# Fitting a minibinder to Piso0_002136

This site asks one binder to satisfy two kinds of chemistry. The target, Piso0_002136 from Pichia sorbitophila, presents an oily N-terminal helix beside a mixed surface of aromatic rings, charges and exposed backbone. Covering the nonpolar parts means displacing water that the neighbouring polar groups would otherwise keep. Every structure and outcome here is computed, not measured.

Target sequence: MFEFIKSWFQAEPVPESIKTEVKSLVDTNNIMVFSKSYCPYCQSTKSLLDKYSKNYKVVELDEVDNGSVMQRALQEMTGQRTVPNVFINKKHIGGNSDLQSLQAKGALASLIK

Starting minibinder: SMEDELDKYYNKALQKKNKYERQLREARRRGDEEEVKKLRNQVVNYKYLMILIKDLKKNPEYAEEEEPPPEYDYVFEMLLEEQKRKEEELARQQ

Structure prediction before any mutation:
């Protein structure tokens, strides 16, 4: 947890190649989920999306070499560094609570379509 | 010491939070909805980090964990909902 906290104050800029990769993932997938494989809220998000679509893309940030740098890029793009971090039709939706709120309002099905 | 470093990070997080709170108020006044959303997330980010720092000071055994325990994701989402409610209340006063 100490190194996790320390990483929030890292001064190094996010490489342009990483920003481009993150944007490409968002732009080329109708539903994009940035996730960590051990995260219970990421599993909740996937379970909710499974009700509506089989064609969502997942990147497990804990399983890719540049995952922490991609999280910094996501924070620059959206303000959100946490997972799950969800985009639908190129728009930033947010985390699990944002998806659950859309579901509760009956708005998620039409957004996915 | 780790405690001295944690105190420095807490103060930096507080400074970031206050900066983003000022920017959030400005963006709301302009009606810049996209910037409001980004700045809200940043305010919540640093509130969340301040809680992590306080809890690590109380529970030093967490220092060796690579990530916060999963229950801290719930704390983030709680803070986000609180911030949204606070902003809605302020909008009614304007």
């Amino acid at each position: 947890m100490f190194e996790f906290i320390k990483s929030w104050f890292q001064a190094e800029p996010v490489p342009e190649s990483i920003k481009t990769e993150v944007k490409s993932l968002v732009d080329t997938n109708n539903i994009m989920v940035f996730s960590k494989s051990y995260c219970p809220y990421c599993q909740s998000t996937k379970s909710l999306l499974d009700k509506y679509s089989k064609n969502y893309k997942v990147v497990e940030l804990d399983e890719v070499d540049n995952g922490s740098v991609m999280q910094r890029a996501l924070q620059e793009m959206t303000g959100q560094r946490t997972v799950p971090n969800v985009f639908i039709n190129k728009k930033h939706i947010g985390g699990n609570s944002d998806l659950q709120s859309l579901q509760a309002k009956g708005a998620l099905a039409s957004l996915i379509k | 010491s780790m405690e001295d470093e944690l105190d420095k990070y807490y103060n930096k997080a507080l400074q970031k939070k206050n900066k983003y709170e000022r920017q959030l108020r400005e963006a709301r006044r302009r009606g810049d909805e996209e910037e409001v959303k980004k700045l809200r997330n940043q305010v919540v980010n640093y509130k969340y980090l301040m809680i992590l720092i306080k809890d690590l000071k109380k529970n030093p055994e967490y220092a060796e964990e690579e990530e916060p325990p999963p229950e801290y994701d719930y704390v983030f989402e709680m803070l986000l909902e609180e911030q949204k409610r606070k902003e809605e209340e302020l909008a009614r006063q304007q």

The binder has three helices, with a loop before the third. Each trial alters the current lead, initially the starting design, and is compared with it.

## The third helix

Trial 1, Glu77→Lys, scores below the current lead. The binder's glutamate only grazes target Tyr41, Asn96 and Ser97, yet with lysine the complex cannot be placed reliably. Charge reversal may matter, but such light contacts do not explain the result.

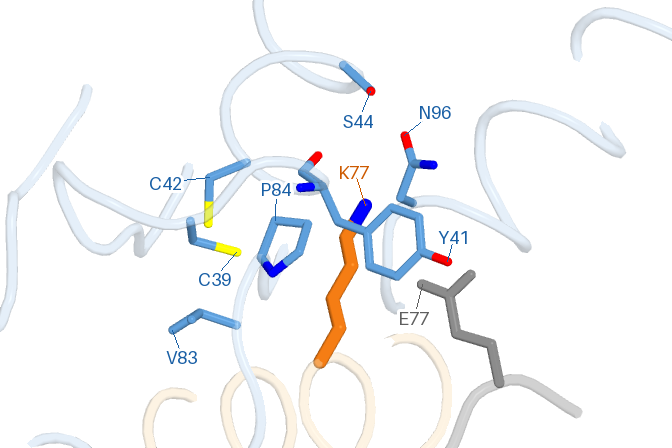
Glu77→Lys overlaid on the earlier pose near target Tyr41, Val83 and Asn96, with the old side chain gray, the new one orange and target residues blue. Throughout, dashed lines are the polar contacts of just the one model drawn; some don't hold up in repeat predictions, and the text doesn't count them.

## Around the target's N-terminal helix

With Tyr9→Arg, trial 2 scores far below the current lead. In the first helix, the binder's tyrosine lies across target Phe2, Ile5, Lys6 and Phe9, while the arginine variant has no dependable pose. A flexible cation is probably a poor substitute for a ring on this largely nonpolar patch.

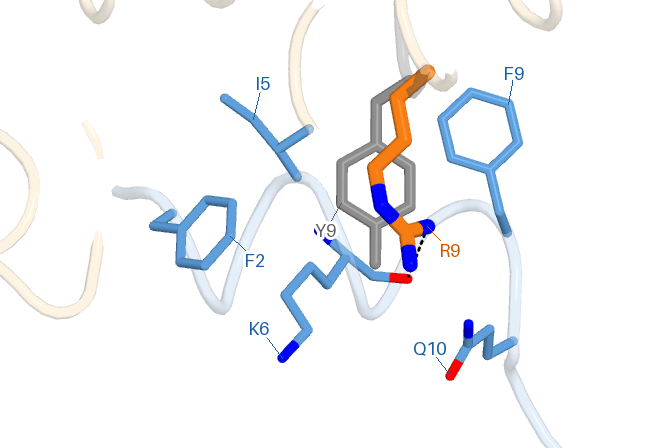
Tyr9→Arg beside target Phe2, Ile5, Lys6 and Phe9.

Trial 3 makes Ile53→Phe and also falls far below. The isoleucine, in the binder's second helix, rests against target Ile5. Phenylalanine is hydrophobic too, but leaves the pose uncertain, suggesting that the space is too tight for a ring.

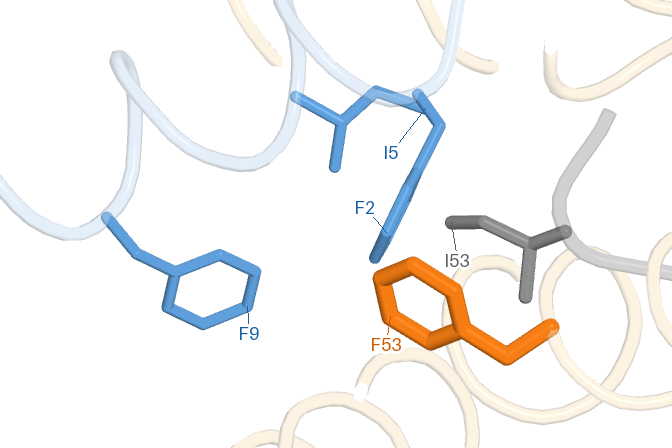
Ile53→Phe near target Phe2, Ile5 and Phe9.

Ala13→Lys puts trial 4 far below the current lead. This first-helix alanine just brushes target Phe9, and the variant yields no trustworthy arrangement. A long, charged side chain may crowd the edge of the hydrophobic patch.

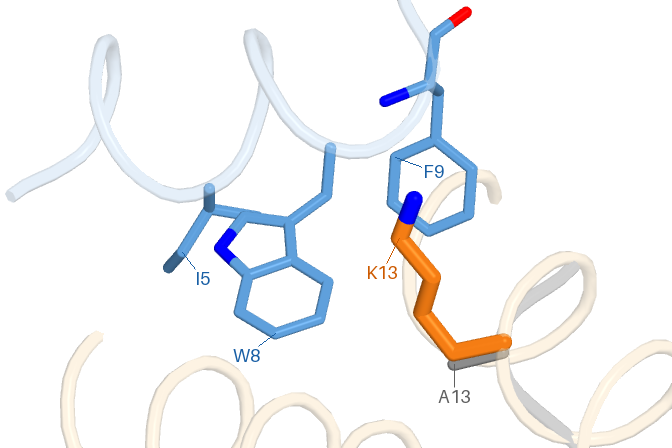
Ala13→Lys overlaid on the earlier pose near target Ile5, Trp8 and Phe9.

Trial 5 combines Leu6→Tyr, Leu49→Asp and Ala63→Gly, and scores far below. Originally, binder Leu6 meets target Phe2, binder Leu49 nestles among target Ile5, Trp8 and Phe9, and the binder's loop at Ala63 makes backbone hydrogen bonds to target Met1 and Phe2. The variant's pose is unresolved. Burying aspartate is the obvious suspect, although the changes cannot be separated.

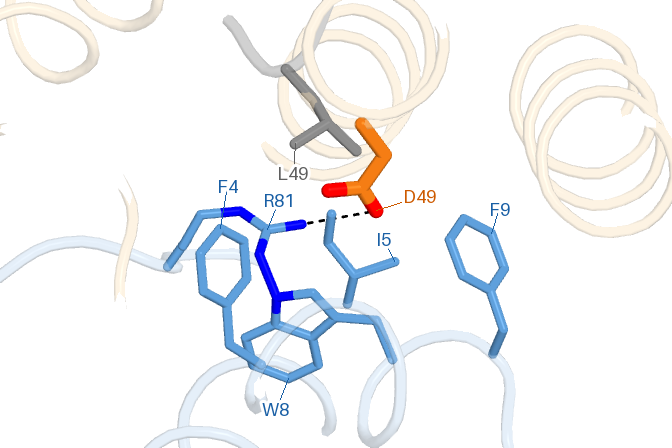
Leu49→Asp among target Ile5, Trp8, Phe9 and Arg81.

## The first and second helices and the loop

Lys38→Asp scores below the current lead in trial 6. The second-helix lysine leans on target Thr78, and no convincing pose emerges with aspartate. The shorter side chain may lose that contact while bringing negative charge near target Glu76.

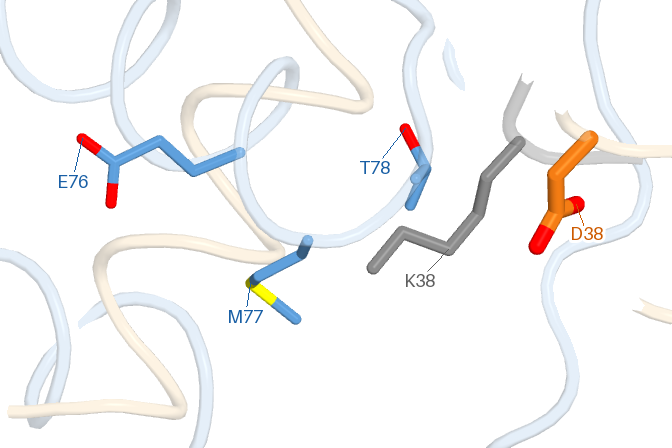
Lys38→Asp overlaid on the earlier pose beside target Glu76, Met77 and Thr78.

Trial 7, with Leu6→Phe, Tyr9→Phe and Tyr46→Met, comes in below. The new side chains keep their old partners on the target's N-terminal helix, and binder Lys16 reaches target Phe9. However, binder Asn41 leaves target Gln80, and binder Gln42 loses its hydrogen bond to target Gln75. These losses may contribute, but cannot be assigned to one change.

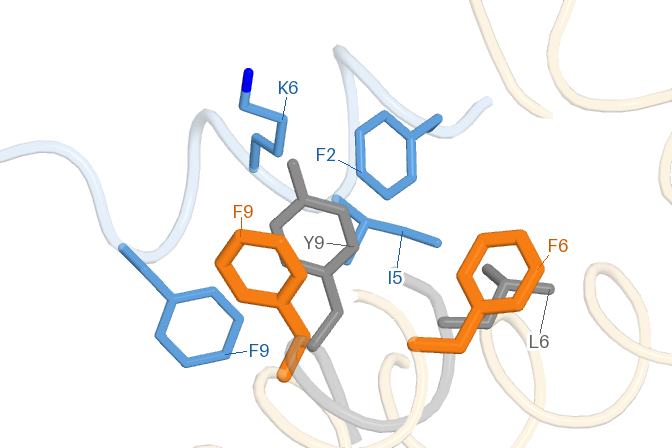
Tyr9→Phe and Leu6→Phe against target Phe2, Ile5, Lys6 and Phe9.

Trial 8 brings Lys12→Ile, Lys38→Phe and Glu65→Leu, and scores above the current lead, so all three are carried forward. Binder Ile12 still meets target Phe9, binder Phe38 extends from target Thr78 to Gly79, and the loop at binder Leu65 keeps its backbone bond to target Met1. Binder Leu6 and Leu56 gain target Ile5, while binder Tyr9 loses that residue and Phe2. Replacing charges with nonpolar groups plausibly makes these surfaces easier to bury. The gain comes despite loss of the Gln42 bond to target Gln75, so that loss alone is unlikely to explain trial 7.

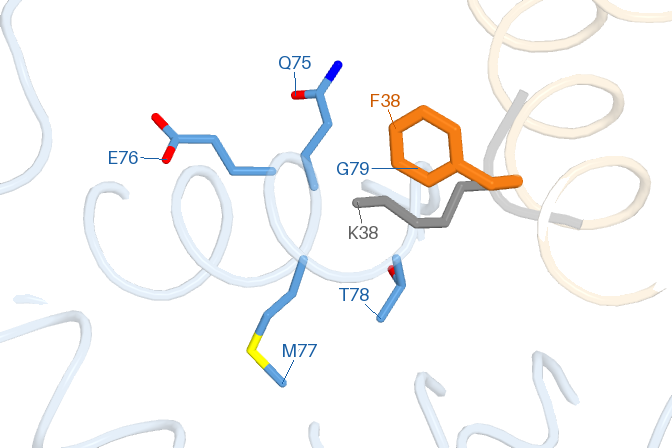
Lys38→Phe beside target Met77, Thr78 and Gly79.

Leu52→Val leaves trial 9 about level, and leucine stays. In the second helix, it touches target Met1, Phe4 and Ile5, whereas the shorter valine reaches only Ile5. Neighbours may compensate, as binder Tyr48 picks up target Phe4 and binder Tyr9 regains target Ile5.

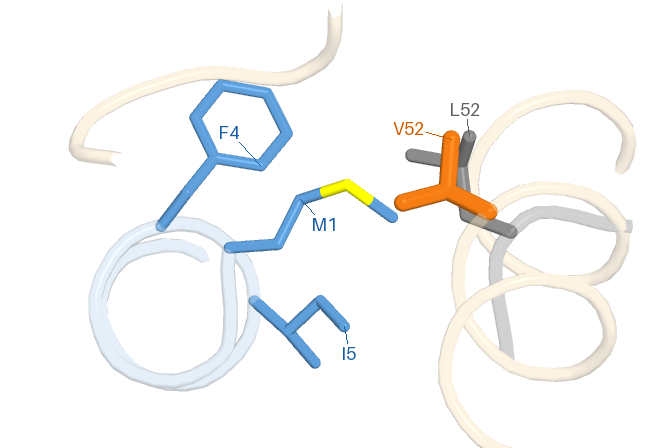
Leu52→Val near target Met1, Phe4 and Ile5.

## From the target's Asp98 to its Tyr41

In trial 10, Leu80→Tyr scores above the current lead and is kept. The third-helix leucine hardly reaches target Ser97, but tyrosine lies against target Asp98 and hydrogen-bonds to it. A longer side chain with a polar tip seems well matched to this acidic spot.

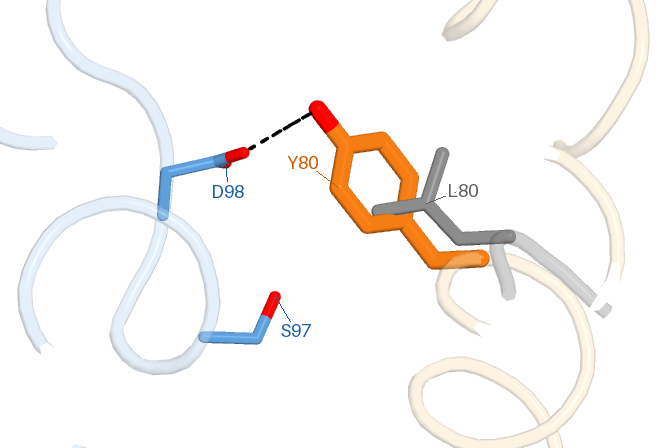
Leu80→Tyr beside target Ser97 and Asp98.

Lys37→Phe takes trial 11 below the current lead. The second-helix lysine hydrogen-bonds to the backbone of target His92. Phenylalanine contacts target His92 and Gly94 but has no side-chain donor, and binder Asn41 also loses its bond to the backbone of target Thr78. Small gains near target Tyr38 and Pro40 apparently do not repay these losses.

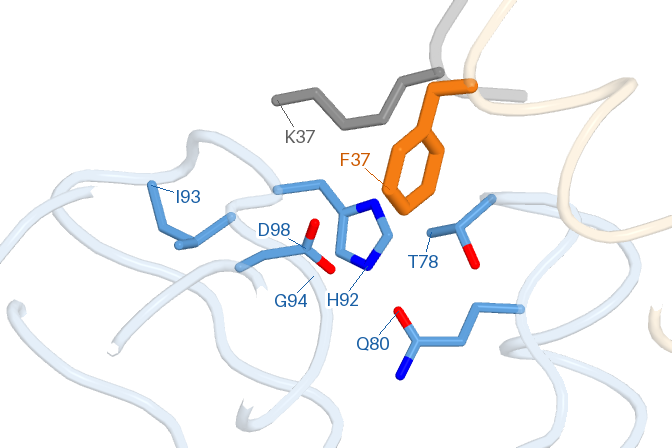
Lys37→Phe near target His92, Ile93 and Gly94.

Trial 12 restores two starting residues, Phe38→Lys and Leu65→Glu, and scores below. Binder Phe38 by now covers target Met77, Thr78 and Gly79, while lysine only skims Thr78. Binder position 65 keeps its backbone bond to target Met1 either way, so the lost ring is the likelier cause, though it is not isolated.

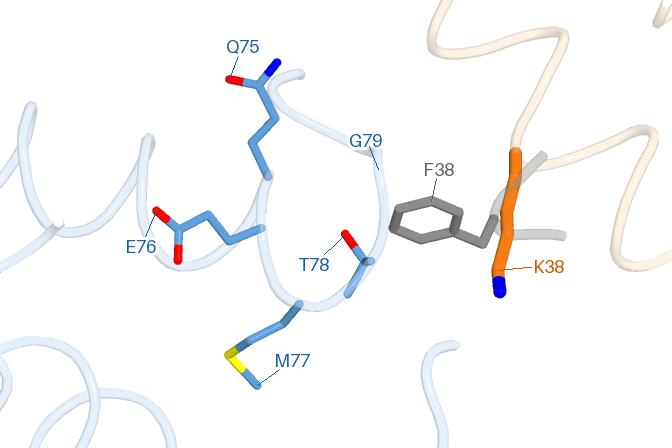
Phe38→Lys beside target Met77, Thr78 and Gly79.

Asp73→Phe lifts trial 13 above the current lead and is carried forward. The third-helix aspartate touches only target Tyr41, whereas phenylalanine spreads over target Tyr38, Cys39, Pro40 and Tyr41. This aromatic, largely nonpolar surface probably suits a ring better than a carboxylate. Elsewhere, binder Gln42 recovers its bond to target Gln75, while binder Tyr9 gives up one to target Gln10.

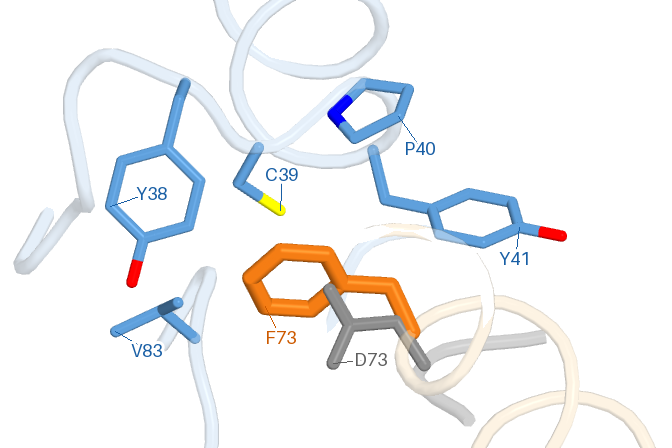
Asp73→Phe against target Tyr38, Cys39, Pro40 and Tyr41.

## The target's Thr78–Thr82 stretch and its neighbours

Trial 14 pairs Phe38→Lys with Phe76→Tyr and scores below. Either ring at binder position 76, in the third helix, touches target Thr82. Binder Lys38, however, keeps only target Thr78, and binder Lys37 loses a bond to the backbone of target Ile93. As in trial 12, reduced cover of target Met77 and Gly79 may be responsible.

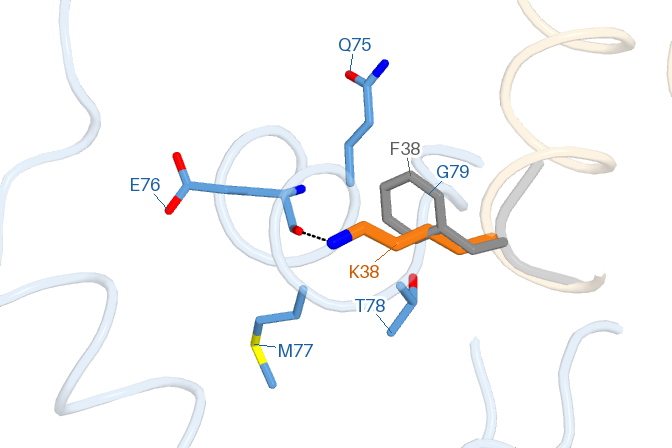
Phe38→Lys near target Gln75, Met77, Thr78 and Gly79.

Trial 15 applies Lys37→Phe to this later lead and lands far below it. Here the binder's lysine bonds to the backbone of both target His92 and Ile93. The ring again settles against target His92 and Gly94, and binder Asn41 again loses its bond to target Thr78. Having more hydrogen bonding to lose may explain the steeper drop.

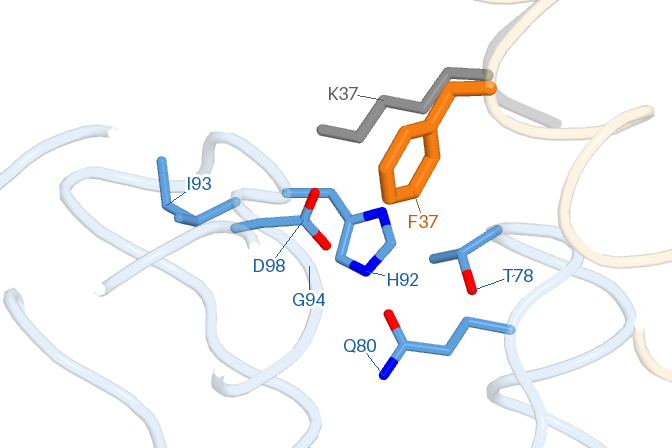
Lys37→Phe beside target Thr78, His92, Ile93 and Gly94.

With Ile12→Met and Phe76→Tyr, trial 16 scores above the current lead, and both are kept. The side chains retain their partners, target Phe9 and Thr82 respectively. Binder Tyr9 regains target Phe2 and Ile5, binder Lys37 adds contact with target His92, and binder Ala13 slips off target Phe9. Flexible methionine may let the first helix settle better, but neither change is tested alone.

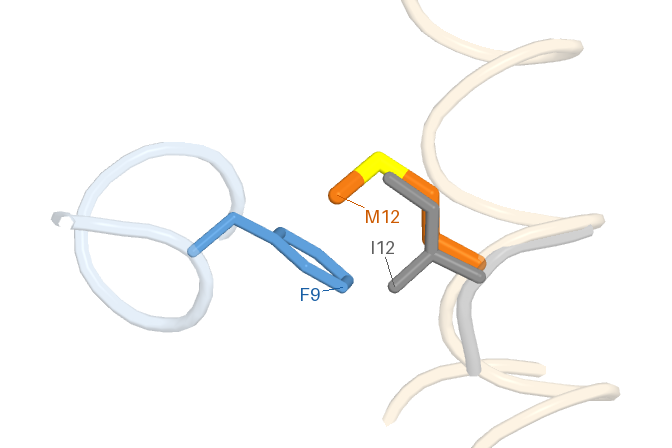
Ile12→Met against target Phe9.

## The whole interface

The design from trial 16 is the best overall and scores far above the start, with a confidently predicted interface. Relative to the start, it carries Lys12→Met, Lys38→Phe, Glu65→Leu, Asp73→Phe, Phe76→Tyr and Leu80→Tyr.

Final sequence: SMEDELDKYYNMALQKKNKYERQLREARRRGDEEEVKFLRNQVVNYKYLMILIKDLKKNPEYAELEEPPPEYFYVYEMLYEEQKRKEEELARQQ

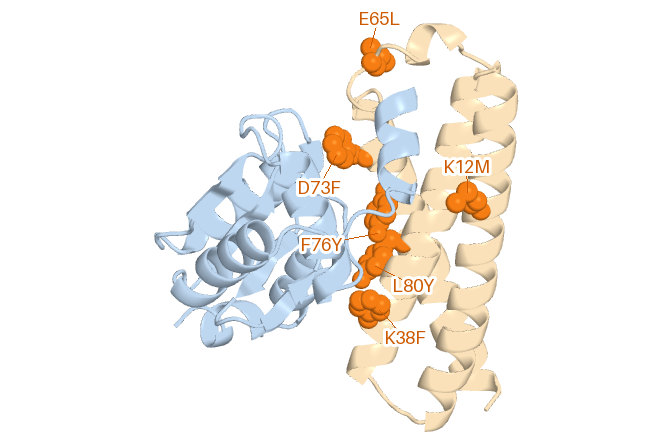
The final complex, with the target pale blue, the binder pale orange and side chains that differ from the start as orange spheres.

The predictions favor nonpolar cover for the target's N-terminal helix: a ring at binder position 9, aliphatic side chains at 49 and 53 and, more tentatively, methionine at 12. Binder position 52 tolerates either leucine or valine. Beyond that helix, they favor phenylalanine at binder position 73 by target Tyr38 and Tyr41, and probably at 38 over target Met77 to Gly79.

Where the target offers polar partners, the models favor hydrogen-bond donors: binder Lys37 for the backbone of target His92 and Ile93, and binder Tyr80 for target Asp98. The final model also keeps the loop's backbone bonds to target Met1 and Phe2, and salt bridges from binder Glu67 and Lys84 to target Lys36 and Asp98, respectively.

On the binder, the predictions argue against arginine at 9, lysine at 13 or 77, aspartate at 38 and probably at 49, and phenylalanine at 37 or 53. Added rings appear to help where there is open surface to cover, and to hurt where they crowd a snug contact or displace a hydrogen bond.